Student: How does a binder cover a site that mixes greasy helical surfaces with polar loops and charges of both signs? The target is bacterial NAD(+)--rifampin ADP-ribosyltransferase, and the binder is a 65-residue minibinder.

Target: MTASSEAGPRQFYHGTRADLRPGDLIVAGHASNYGARKQASWVYLTGTLDAAIWGAELAAGEGRERIYIVEPTGPIVDDPNLTDKKFPGNPTQSYRSPEPLRVTGEVSDWRGHPPERLKEMKDHLARLKAQGIEAID

Starting binder: QSPAERRREALRAFLRWLRRNFGPPAGARTLLEVLSTEHDLRFSEEDEEIIEEALEAFERGEPPF

A model of the two together, with the target as the first chain:
Amino acid sequence: MTASSEAGPRQFYHGTRADLRPGDLIVAGHASNYGARKQASWVYLTGTLDAAIWGAELAAGEGRERIYIVEPTGPIVDDPNLTDKKFPGNPTQSYRSPEPLRVTGEVSDWRGHPPERLKEMKDHLARLKAQGIEAID
Amino acid sequence: QSPAERRREALRAFLRWLRRNFGPPAGARTLLEVLSTEHDLRFSEEDEEIIEEALEAFERGEPPF
Repeated sequence: MTASSEAGPRQFYHGTRADLRPGDLIVAGHASNYGARKQASWVYLTGTLDAAIWGAELAAGEGRERIYIVEPTGPIVDDPNLTDKKFPGNPTQSYRSPEPLRVTGEVSDWRGHPPERLKEMKDHLARLKAQGIEAID
Repeated sequence: QSPAERRREALRAFLRWLRRNFGPPAGARTLLEVLSTEHDLRFSEEDEEIIEEALEAFERGEPPF
């Protein structure tokens, strides 16, 4: 009963390009279920709009960026990341869960990054991947 | 220029770009986290050292390289 009394995000977000409705579930393995889906063990959610916006803007695939308000259906844990070694306490308010997220709404009043900055970002990511900094499937 | 040198330069160029375009360290940290999780980027131990050096400079308000 004490978990809700801790300082945590009051609202969770998930950025994506998927077209979802309130009540829909966001599951690990996502839309990649249309192929040889591999182990996507976690769904990701954040307590900050800024992280969700980046998640949507950098998401692969077609479709406009969308920021959903989400409710976890199971336990959430802090998302491990590179910077936690230096700055403990989850300053980015990033979380993950093995259970689905339920869409409860959509943020309609948000502003993305300037298109030219986003293009520069994607160009840098392409250069990093070309030098071997890339996902293993 | 060796492949390792090209890799380091690409990573440093990216981190300098981040510093110029996302002043507060929290913004840069948020973005690196998104890249680690949503894009499944795999950073080597050397990459992580370069990233940590840049993040320390960001915290001091300094350019990283």

Tutor: It has to bury nonpolar surface while finding partners for the polar groups it covers. None of these binders has been made or assayed, so structures and binding effects alike are predictions.

Student: What happens with proline 3 to valine and tryptophan 17 to glycine, in the binder's first helix?

Tutor: The pair is predicted to bind worse. Tryptophan lies against target Arg117, Glu120, Met121 and His124 and hydrogen-bonds to Glu120, and glycine keeps almost none of that. Proline had little contact to lose, so the missing ring is the likelier cause.

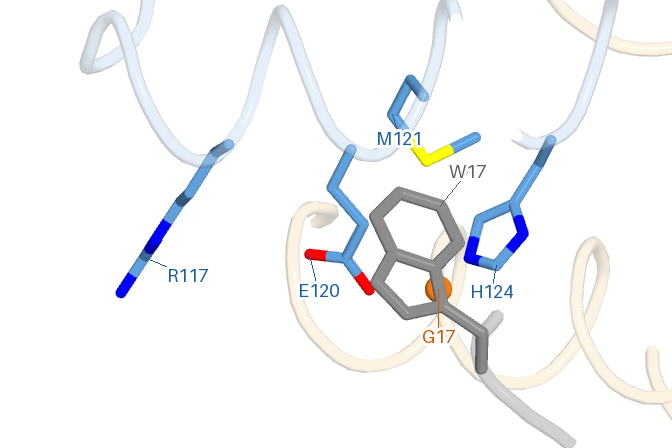
Tryptophan 17 to glycine beside target Arg117, Glu120, Met121 and His124, with the old side chain gray, the new orange and the target blue. Only one of the repeated predictions is pictured each time, with dashes for its possible hydrogen bonds; some don't hold up in repeat predictions, and the text doesn't count them.

Student: And arginine 6 to leucine with phenylalanine 22 to valine?

Tutor: Predicted affinity hardly changes, so the start remains the working design. In the binder's first loop, valine gives up most of the ring's contact with target Trp54 and Arg117, apparently at little cost. Binder position 6 only grazes target Gln131 either way.

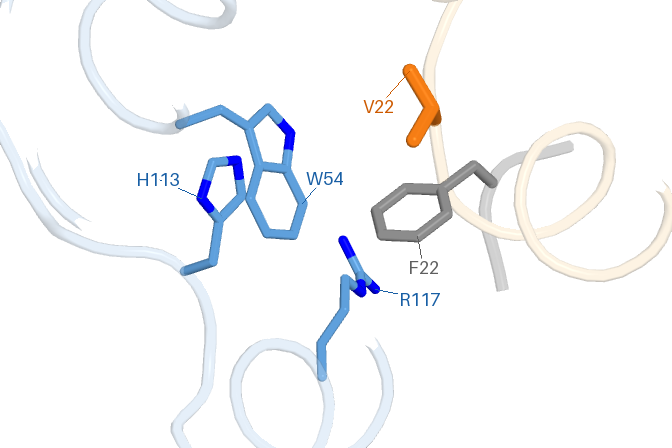
Phenylalanine 22 to valine near target Trp54, His113 and Arg117.

Student: In the second helix, what about valine 34 to leucine with glutamate 38 to aspartate?

Tutor: They are predicted to be tolerated, without gain. Leucine reaches target Ala51 as well as Trp54. Aspartate meets target Tyr44 but nears Asp79, where repulsion may offset the added contact.

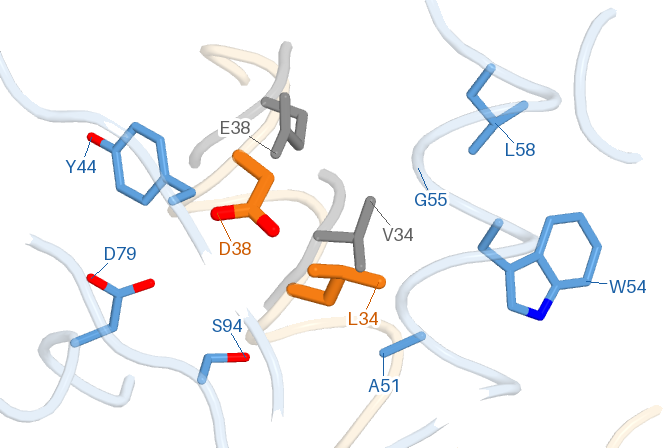
Valine 34 to leucine and glutamate 38 to aspartate near target Tyr44, Ala51, Trp54 and Asp79.

Student: Leucine 35 to methionine with arginine 42 to lysine?

Tutor: That trial is level in silico. Methionine keeps target Met121 but loses Leu125. The loop lysine drops a backbone hydrogen bond to target Glu134 and approaches the target's like-charged Lys38. A new bond from binder His39 to target Lys129 may compensate.

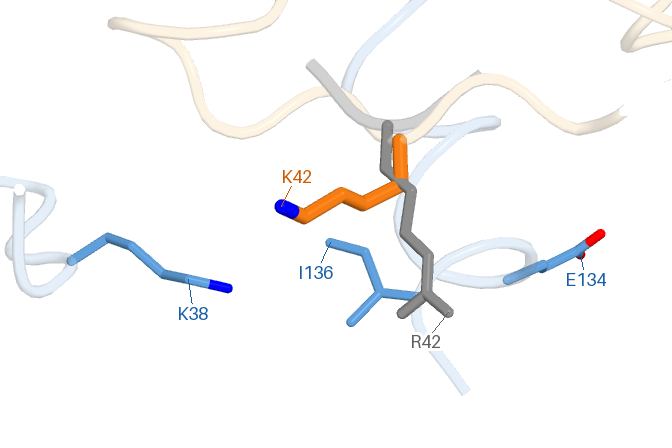
Arginine 42 to lysine near target Lys38, Glu134 and Ile136.

Student: How do arginine 6 to asparagine and glutamate 33 to proline fare?

Tutor: They are predicted to bind about equally well. Proline touches target Thr92 but forfeits glutamate's hydrogen bonds to Asn81, Thr92 and Ser94. Perhaps those bonds do little more than pay for placing glutamate near target Asp79.

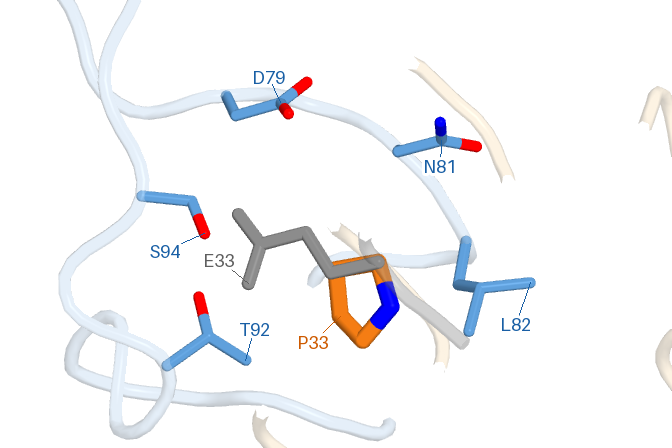
Glutamate 33 to proline near target Asp79, Asn81, Thr92 and Ser94.

Student: Leucine 11 to phenylalanine with threonine 37 to aspartate?

Tutor: A large predicted loss follows, with no reliable bound arrangement. Leucine rested on target Leu128 and threonine on target Tyr44. The ring might crowd its neighbors, or aspartate might repel target Asp79, but both are conjecture.

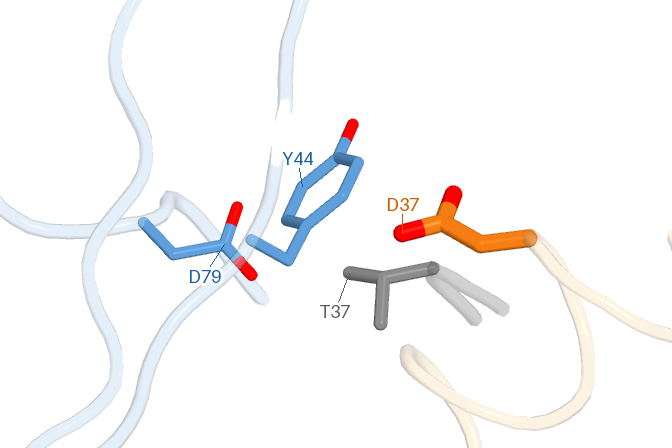
Threonine 37 to aspartate, overlaid on the working design's pose, near target Tyr44 and Asp79.

Student: What about glutamate 33 to arginine with valine 34 to isoleucine?

Tutor: Predicted affinity holds steady. Arginine forms a salt bridge with target Asp79 but loses glutamate's hydrogen bonds, possibly an even trade. Isoleucine exchanges target Trp54 for Ala51 and Gly55.

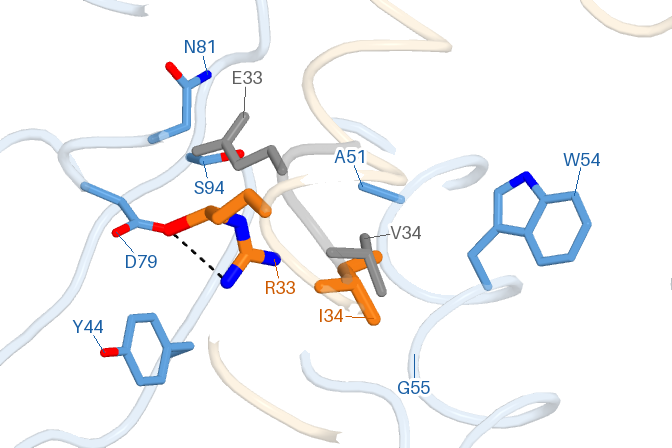
Glutamate 33 to arginine and valine 34 to isoleucine near target Ala51, Trp54, Gly55 and Asp79.

Student: Leucine 35 to isoleucine with isoleucine 51 to valine?

Tutor: The pair is predicted to be neutral. Branched isoleucine keeps target Leu125 and loses Met121, while valine, in the binder's third helix, brushes target Thr83 instead of Leu82.

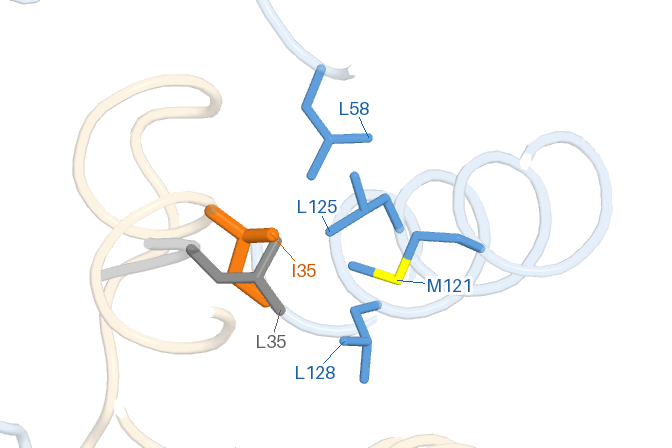
Leucine 35 to isoleucine near target Met121 and Leu125.

Student: And glutamate 33 to aspartate with glutamate 48 to arginine?

Tutor: This is a large predicted gain, and it becomes the working design. The shorter acid hydrogen-bonds to target Thr83 and Thr92 and to the backbone of Leu82 and Thr83. It no longer crowds target Asp79, which now bonds to binder Thr37. Arginine, in the third helix, trades a salt bridge with target Lys85 for a bond to the Leu82 backbone. A closer fit to this loop probably helps, though neither replacement is isolated.

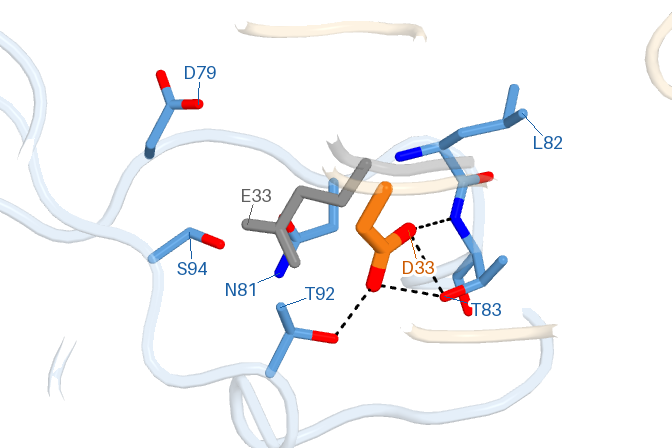
Glutamate 33 to aspartate near target Asp79, Leu82, Thr83 and Thr92.

Student: From there, phenylalanine 14 to leucine with arginine 29 to glutamine?

Tutor: They are predicted to be tolerated but are not kept. Leucine preserves the first helix's contact with target His124 and Leu128 and adds Met121. Glutamine loses target Pro91 but keeps Phe87 and hydrogen-bonds to Thr83.

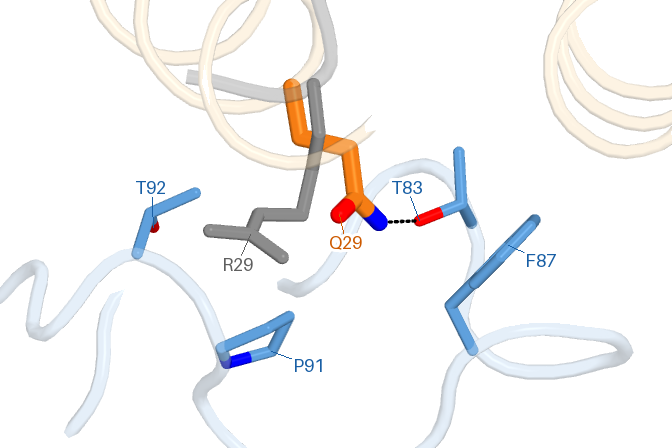
Arginine 29 to glutamine near target Thr83, Phe87 and Pro91.

Student: Phenylalanine 14 to methionine with glutamate 45 to glutamine?

Tutor: Predicted affinity decreases sharply, and the contacts don't explain why. Methionine touches the same residues as leucine did, and binder position 45 has no lasting contact. Binder Arg7 loses its bonds to the target backbone, but it does so in the leucine trial too.

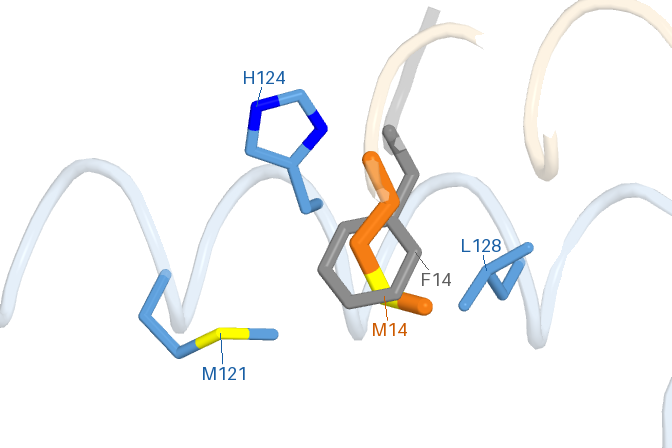
Phenylalanine 14 to methionine near target Met121, His124 and Leu128.

Student: What comes of asparagine 21 to valine with glutamate 38 to lysine?

Tutor: It underperforms in silico. Valine settles against target Arg117, while lysine loses glutamate's faint contact with target Tyr44 and Gly55. The cost may be indirect: binder Phe22 leaves target His113 and Arg117, and binder Glu59 loses its salt bridge to target Lys86.

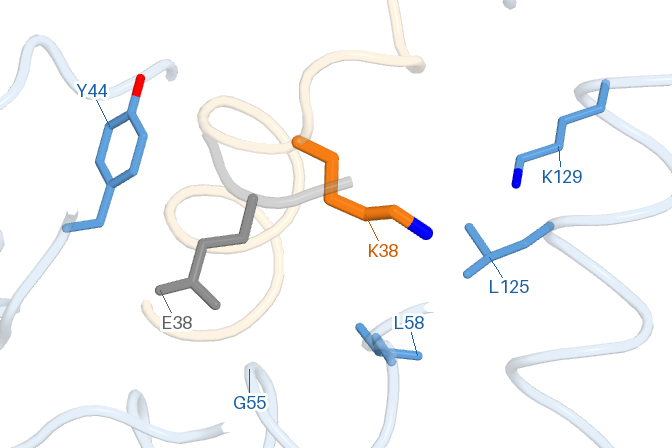
Glutamate 38 to lysine with target Tyr44, Gly55 and Leu58.

Student: Leucine 11 to isoleucine with serine 36 to methionine?

Tutor: Together they are predicted to be damaging. Isoleucine moves from target Leu128 to Ile133. Methionine touches target Leu82 as serine did, but its bulk may displace binder Leu32, which loses target Leu82 and Thr83.

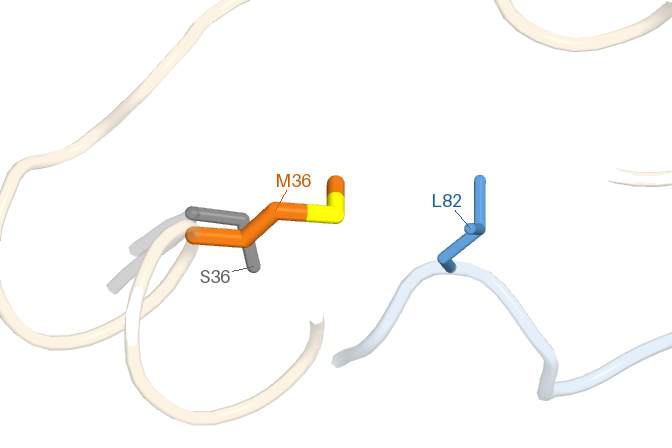
Serine 36 to methionine beside target Leu82.

Student: And phenylalanine 14 to alanine with arginine 48 to lysine?

Tutor: This variant is predicted to bind far worse. Alanine touches target His124 but no longer reaches Leu128, and lysine lacks arginine's bond to the target's Leu82 backbone. Either loss could matter.

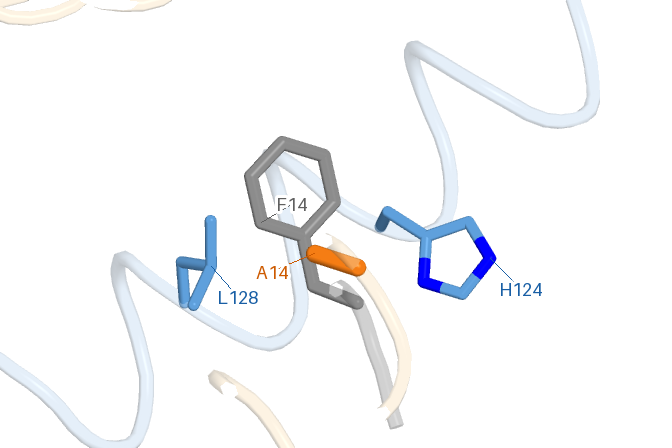
Phenylalanine 14 to alanine near target His124 and Leu128.

Student: Phenylalanine 14 to tryptophan with glutamate 56 to alanine?

Tutor: There is little predicted change. The larger ring adds target Met121 and Leu125, alanine gives up target Lys86, and the binder shifts position. The gains and losses may cancel.

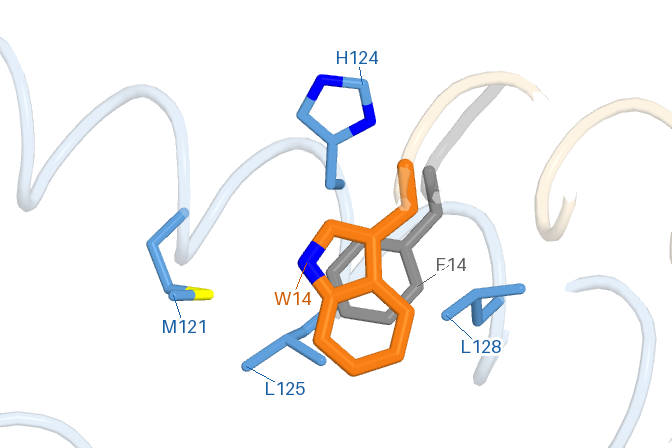
Phenylalanine 14 to tryptophan near target Met121, His124, Leu125 and Leu128.

Student: What about histidine 39 to lysine with glutamate 56 to aspartate?

Tutor: The pair outperforms the working design in silico and is kept. Lysine, in the second helix, retains target Leu58 and adds a hydrogen bond to the Gly55 backbone. Aspartate, in the third, turns a simple contact with target Lys86 into a salt bridge. Both give a charged group a partner, so either could contribute.

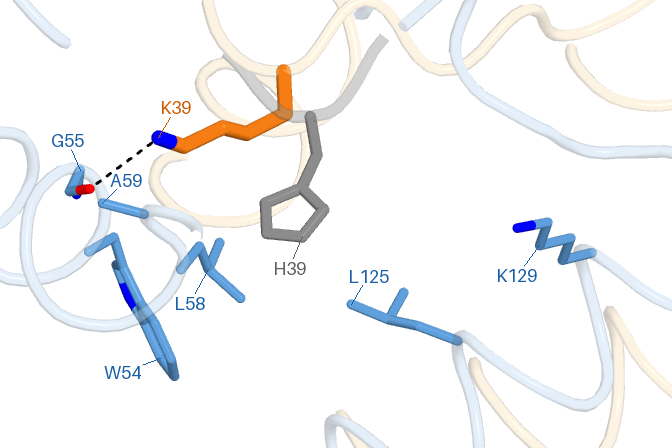
Histidine 39 to lysine near target Gly55 and Leu58.

Student: Which design is best overall?

Tutor: The one carrying Asp33, Lys39, Arg48 and Asp56, which is predicted to bind far better than the start: QSPAERRREALRAFLRWLRRNFGPPAGARTLLDVLSTEKDLRFSEEDREIIEEALDAFERGEPPF

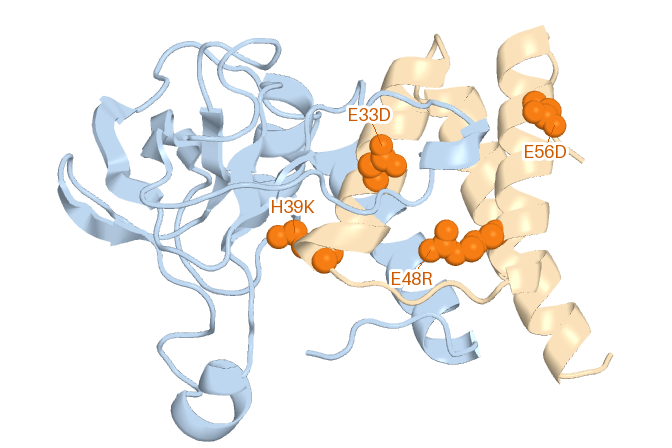
The final complex, with the target pale blue, the binder pale orange and side chains that differ from the start as orange spheres.

Student: So what does this target want from a binder?

Tutor: The predictions favor nonpolar bulk against the target helix running through Met121 and Leu128, supplied by binder Leu11, Phe14, Trp17 and Leu35. Position 14 also accepts leucine or tryptophan. Against the target's polar stretch from Asp79 to Thr92, they favor short hydrogen-bonding side chains, binder Asp33, Ser36 and Thr37, with Arg48 alongside. They also favor binder Lys39 reaching the target backbone and binder Asp56 facing target Lys86.

The predictions disfavor designs with glycine at 17, alanine or methionine at 14, phenylalanine or isoleucine at 11, methionine at 36, aspartate at 37 or lysine at 38. Each of these binder replacements comes paired with another, so treat it as a suspect rather than a proven cause.